Student: The target is an HNH endonuclease, with this sequence: MSNSWNIPLWLELEVRQRDKRCVYCGIEFTSSRISKKTAPSWEHIINDAKIITRENIALCCCSCNASKGQKELSVWLESKYCQEKNINKDTVSLIIKQALENK
The starting binder is this nanobody: EVQLLESGGGEVQPGGSLRLSCAASGFTLSDYHMSWYRQAPGKQREWVSVIDNSGSTNYAESVKGRFTISRDNAKNTLYLQMSSLRAEDTAVYYCVRVTRDEDNDNFYKVDYWGQGTLVTVKP

Modelled complex:
Amino acid sequence: MSNSWNIPLWLELEVRQRDKRCVYCGIEFTSSRISKKTAPSWEHIINDAKIITRENIALCCCSCNASKGQKELSVWLESKYCQEKNINKDTVSLIIKQALENK
Amino acid sequence: EVQLLESGGGEVQPGGSLRLSCAASGFTLSDYHMSWYRQAPGKQREWVSVIDNSGSTNYAESVKGRFTISRDNAKNTLYLQMSSLRAEDTAVYYCVRVTRDEDNDNFYKVDYWGQGTLVTVKP
């Protein structure tokens, strides 16, 4: 049975090895039992559930995921949430920087 | 009782080959996703390869083209054929069973680890 995000097991294993911290805010992940805001969640960088590639699938904390919602990445980076957490094109993880460069 | 027992580790020269085996008991191996992890001295455990319950295989980039995961369902045994071994492949190798994480159904987890078998690639 695939997960509800249709992420294949191999991609999950690869992405979990790559993304040890939230790709946006850099916080280390916690169990959802400890805090839902810092638990890991699946992130589609381009908000299209059909783009299931190592370049578009990442892990972010539930707090960043809830804040971003379905917003386009560059729009969300201008939000008050991102300003307050110092989340911008210079502080995000490499996979996000690469996505911003490709538009 | 679920048990995973690795064997086949040892010392090998660079460029050499080894085959690791993992005898599974207490469950039918082909009903589960099975994987190899490794832990080099002073490093965290890292994923190496996976064979899912449908038989599809995938590899970490560092071992792709050099390692082959397989299983023998009649013997309830998982294998890792390693070739073109390098010094950086030195590690304890673990056979693992992977299931849905009961605390978070969006993720998988390792629910059983073997004891590990040491592979040493000598200079």
All structures and binding changes here are computed predictions, not measurements.

After F107I, is the binder predicted to attach better?

Tutor: No, it is predicted to attach far less well. Phe107, in the binder's CDR3 loop, rests against the target's Glu12, Arg16, Pro40, Ser41, Trp42 and Leu59. With isoleucine, no reliable binding arrangement emerges. A branched side chain may be a poor substitute for the flat ring. The starting design remains our template, the best design so far.

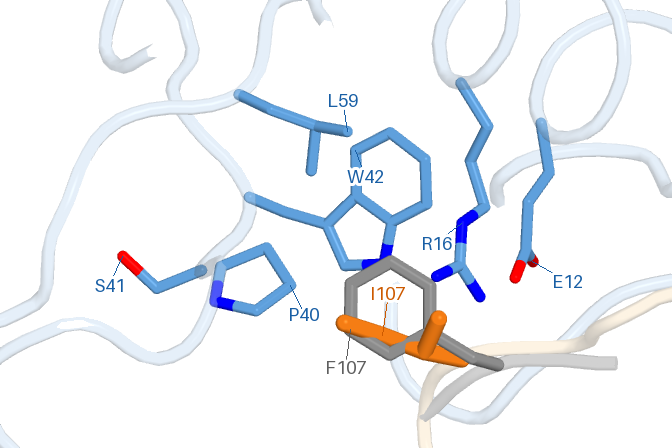
F107I near target Glu12, Arg16 and Trp42, with the old side chain gray, the new one orange and target residues blue. Only one of the repeated predictions is pictured each time, with dashes for its possible hydrogen bonds; the description keeps to bonds found in a majority of the models.

Student: Tell me what F107D does to affinity.

Tutor: It leaves predicted affinity about unchanged. Aspartate trades the ring's packing for hydrogen bonds to target Asn3 and Trp42 and a salt bridge with Arg16, though it sits near the like-charged Glu12. Among other shifts, binder Arg100 gains a salt bridge to target Glu12, while binder Asp103 loses its bridge to target Arg33. The polar gains seem to offset the losses. The template stays.

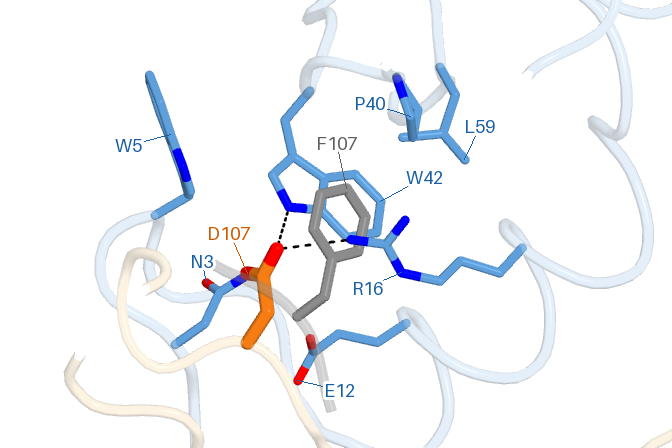
F107D among target Asn3, Glu12, Arg16 and Trp42.

Student: Claim: the variant with T57A and Y108H is a better predicted binder than the template. Agree or disagree?

Tutor: Agree, it is predicted to bind better. Binder position 57, in CDR2, has no lasting target contact either way. In CDR3, His108 keeps tyrosine's packing against target Leu9 and Glu12 and its backbone hydrogen bonds to Glu12 and Arg16, and adds a side-chain hydrogen bond to Glu12. That bond plausibly helps, although the edits are not separated. Both enter the template.

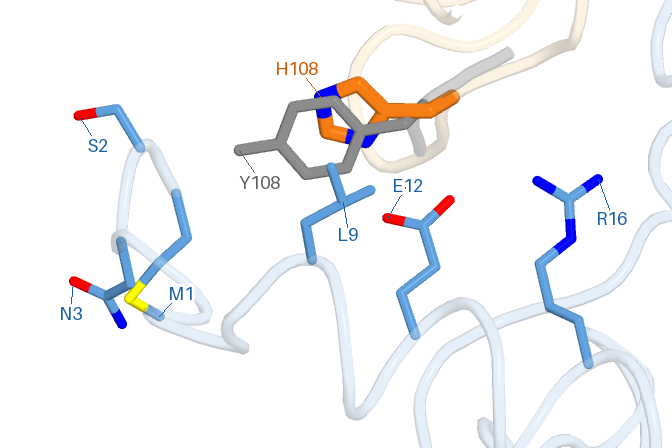
Y108H beside target Leu9, Glu12 and Arg16.

Student: Compared with the template, does F107Y improve binding?

Tutor: No, modelled binding declines sharply, and the binder cannot be placed with confidence. Tyrosine adds only a hydroxyl to the ring, so the site around target Trp42 and Leu59 may lack room or a bonding partner for it.

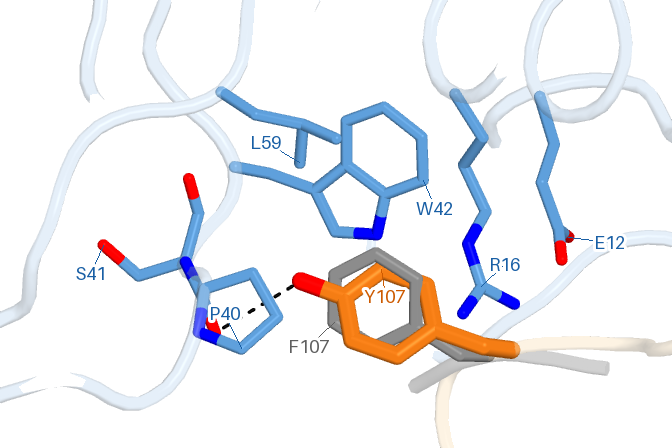
F107Y among target Pro40, Trp42 and Leu59.

Student: Does the variant with V50Q and F107L gain or lose affinity?

Tutor: It loses a great deal of predicted affinity, leaving no trustworthy complex. Binder Val50, in CDR2, normally lies against Leu9, Trp10 and Leu13 on a target helix. Glutamine brings a polar group to that greasy patch, while leucine removes the binder's ring at 107. Either edit or both could be responsible.

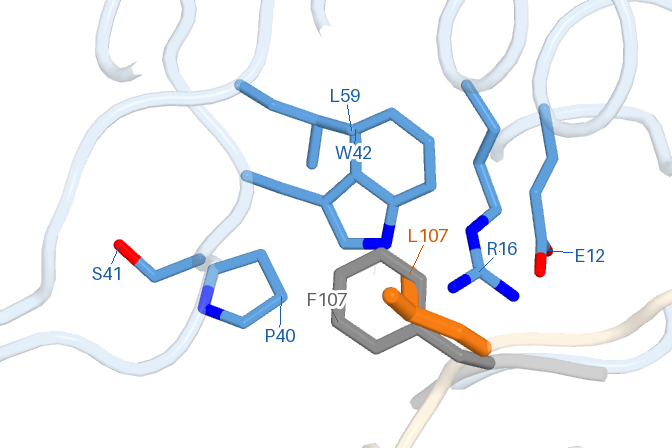
F107L near target Arg16, Trp42 and Leu59.

Student: After V98T, does the binder attach better?

Tutor: No, it is expected to attach about as before. Val98, in the binder's CDR3, only grazes target Leu9, and the similarly sized but more polar threonine makes no steady contact. Apparently there is little to lose. The template keeps valine.

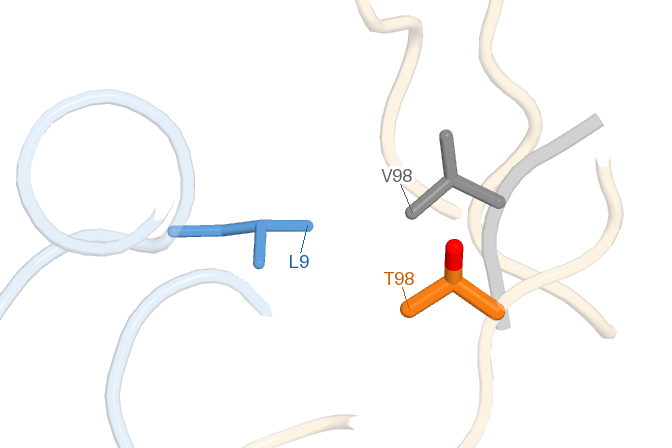
V98T with target Leu9.

Student: What do D103G and H108Y together do to affinity?

Tutor: They lower predicted affinity. Asp103, in the binder's CDR3, has a backbone hydrogen bond to target Ser32, plus packing and a salt bridge with Arg33. Glycine keeps none of these. Binder Tyr108 picks up contacts with target Ser2 and Asn3 but lacks histidine's side-chain bond to Glu12. Both losses could contribute.

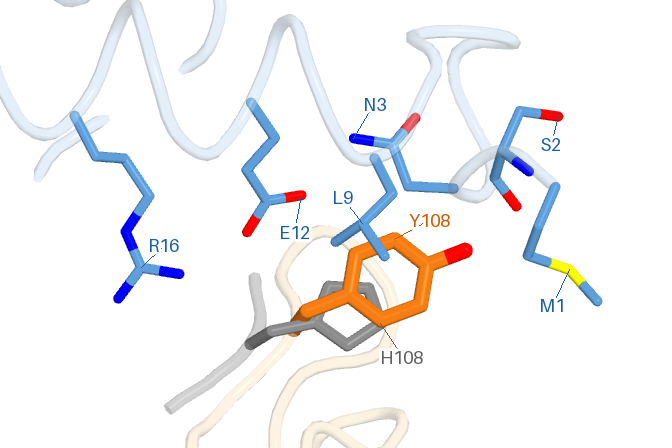
H108Y near target Ser2, Asn3, Leu9 and Glu12.

Student: Claim: N106S with H108Y gives a better predicted binder. Agree or disagree?

Tutor: Disagree; it is predicted to bind worse. Binder Ser106, in CDR3, preserves asparagine's packing against target Trp5 and its backbone bond to Trp42, and adds a backbone bond to Asn3. Binder Tyr108 bonds to the backbone of target Met1, but again the side-chain bond to Glu12 disappears. That recurring loss casts suspicion on H108Y without isolating it.

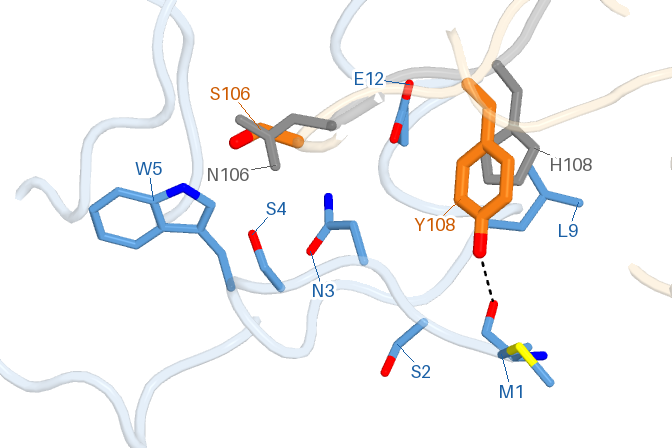
H108Y and N106S near target Met1, Asn3, Trp5 and Glu12.

Student: Does the F107N variant have improved binding over the template?

Tutor: No, computed binding declines. Like aspartate, asparagine gives up the ring's packing and hydrogen-bonds to target Asn3 and Trp42, but being neutral it cannot form a salt bridge with Arg16. That may explain why it compensates less well, though the templates differ. Binder Asn106 also loses its hold on target Trp5 and Trp42, and binder Asp103 loses its salt bridge.

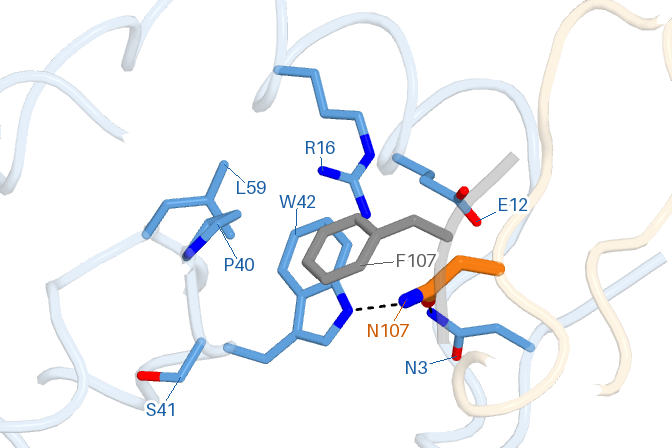
F107N among target Asn3, Arg16 and Trp42.

Student: Tell me whether the variant with D103S and N104Q gains or loses affinity.

Tutor: Neither; predicted affinity is about unchanged. Binder Ser103 merely brushes target Ser32 and Arg33, without the salt bridge. Its CDR3 neighbour at 104 skims target Ser32 and Pro40, and as the longer glutamine also just reaches Arg16. The bridge to Arg33 therefore looks dispensable here. Neither edit is kept.

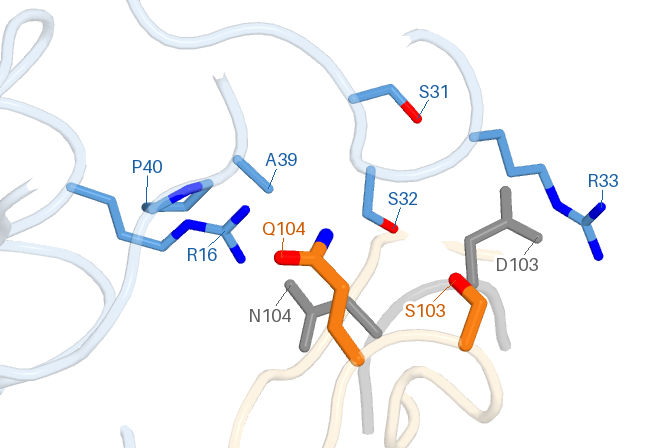
D103S and N104Q near target Arg16, Ser32, Arg33 and Pro40.

Student: After F107W and H108N, does the binder attach better?

Tutor: No, it is predicted to attach much less well, with no dependable placement on the target. Tryptophan may be too bulky for the space binder Phe107 fills, and asparagine may not reproduce histidine's contacts with target Leu9 and Glu12. Their effects cannot be told apart.

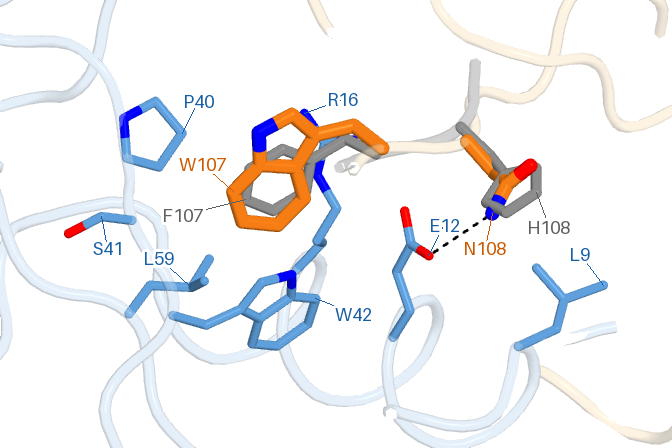
F107W and H108N near target Leu9, Glu12, Arg16 and Trp42.

Student: Tell me what D103Y with N106W does to affinity.

Tutor: It lowers modelled affinity. Binder Tyr103 still leans on target Arg33 but loses the salt bridge and the backbone bond to Ser32. Binder Trp106 retains the contacts with target Trp5 and Trp42 and adds packing against Ser4. Since D103S sheds the same bonds without evident cost, the contacts do not readily explain this decline.

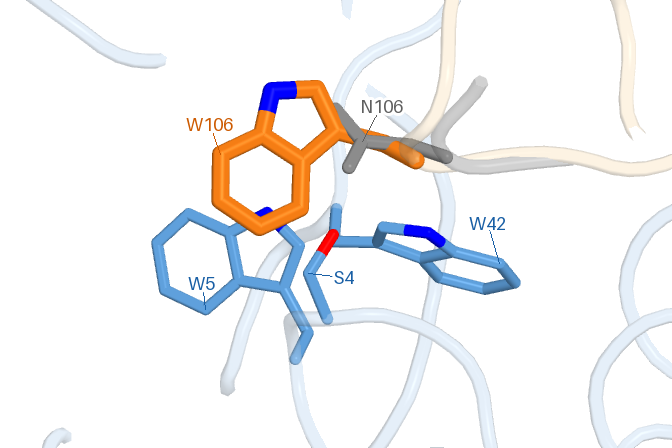
N106W beside target Ser4, Trp5 and Trp42.

Student: Claim: the variant with D103S and H108P is a better predicted binder. Agree or disagree?

Tutor: Disagree; it is expected to bind worse. Binder Pro108 touches target Leu9, Glu12 and Leu13, but the hydrogen bonds to Glu12 and Arg16 vanish. Proline has no backbone NH to donate and restricts the loop's shape. Binder Asn106 also lets go of target Trp5 and Trp42. D103S again loosens contact with target Ser32 and Arg33, but it is tolerated alongside N104Q, so proline is the likelier cause.

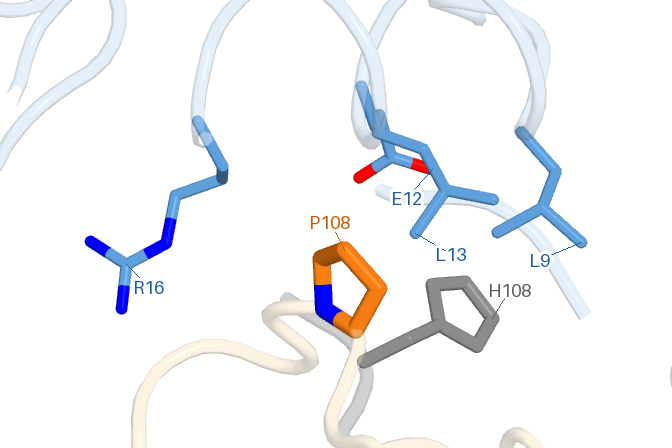
H108P against target Leu9, Glu12, Leu13 and Arg16.

Student: Compared with the template, does V98I improve binding?

Tutor: Yes, predicted binding improves. Where binder Val98 hardly reaches target Leu9, isoleucine settles against target Leu13. Its extra carbon probably extends hydrophobic contact with the helix, which the shorter threonine does not manage. Ile98 joins the template.

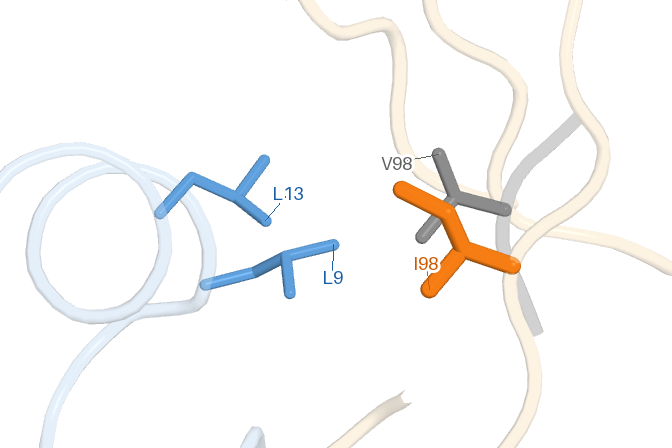
V98I with target Leu9 and Leu13.

Student: Does the variant with T99V and D105P gain or lose affinity?

Tutor: It gains predicted affinity. Neither of these CDR3 positions steadily touches the target before or after, so their own contacts offer no explanation. Binder Asn104, however, gains a hydrogen bond to the backbone of target Pro40. The edits may favor a suitable loop shape, but neither can be credited alone. Both pass into the template.

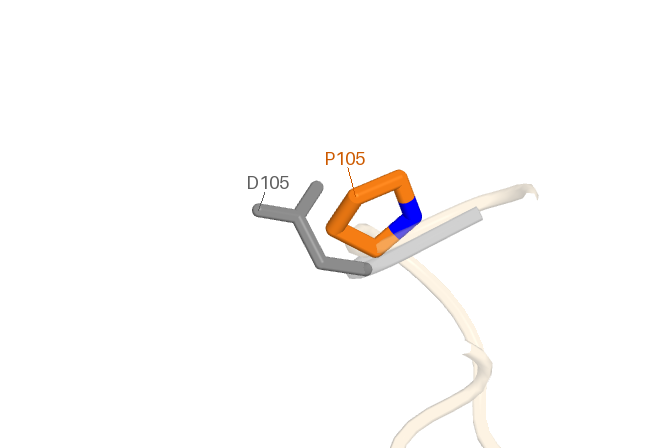
D105P, with no target residue close enough to be drawn.

Student: After R100P and N106S, does the binder attach better?

Tutor: No, about as before in the prediction. Binder position 100, in CDR3, has no persistent target contact here as either arginine or proline. Binder Ser106 loses asparagine's hydrogen bond to target Ser4 and its packing against Trp5, but keeps the backbone bonds to Asn3 and Trp42, which may matter more. The template stays.

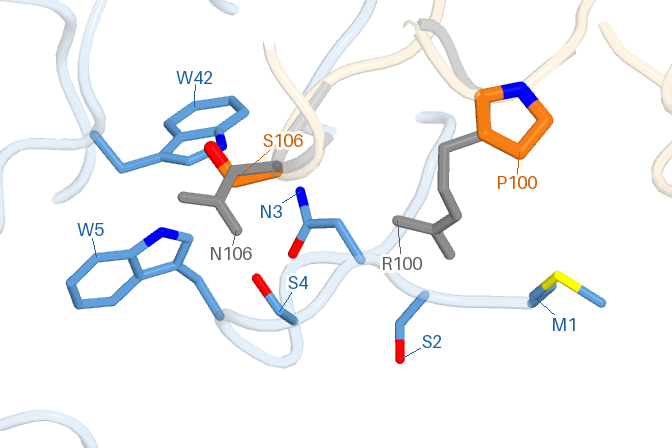
N106S and R100P near target Asn3, Ser4, Trp5 and Trp42.

Student: Which design is best overall?

Tutor: The one carrying T57A, V98I, T99V, D105P and Y108H. It is predicted to bind far better than the start, with a confidently modelled interface.
Its sequence is: EVQLLESGGGEVQPGGSLRLSCAASGFTLSDYHMSWYRQAPGKQREWVSVIDNSGSANYAESVKGRFTISRDNAKNTLYLQMSSLRAEDTAVYYCVRIVRDEDNPNFHKVDYWGQGTLVTVKP

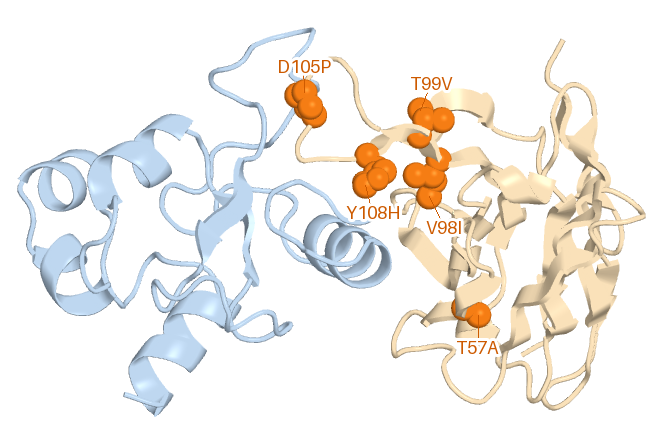
The whole final complex, with the target pale blue, the binder pale orange and side chains that differ from the start as orange spheres.

Student: What does this target want from a binder?

Tutor: The predictions favor hydrophobic cover for the target helix bearing Leu9, Trp10 and Leu13. The binder supplies it through framework Trp47, Val50 and Ile98, with further packing from His33 and Asn58. At 98, isoleucine is preferred to valine or threonine. Binder Glu61 adds a salt bridge to target Arg54.

In CDR3, they favor Phe107 nestled between the target's helix and its Trp42 and Leu59, and His108 bonding to target Glu12 through its side chain and to Glu12 and Arg16 through its backbone. Aspartate is the only replacement tried at 107 that holds level, apparently through polar contacts. Asparagine or serine at binder position 106 can keep the backbone bonds to target Asn3 and Trp42, and binder Val99 with Pro105 is favored as a pair, perhaps for loop shape. The salt bridge from binder Asp103 seems optional.

The predictions argue against isoleucine, tyrosine or asparagine at binder position 107. With less certainty, because these edits come paired, they also disfavor leucine or tryptophan there, glutamine at 50, glycine at 103, bulky aromatics at 103 and 106, and tyrosine, asparagine or proline in place of His108.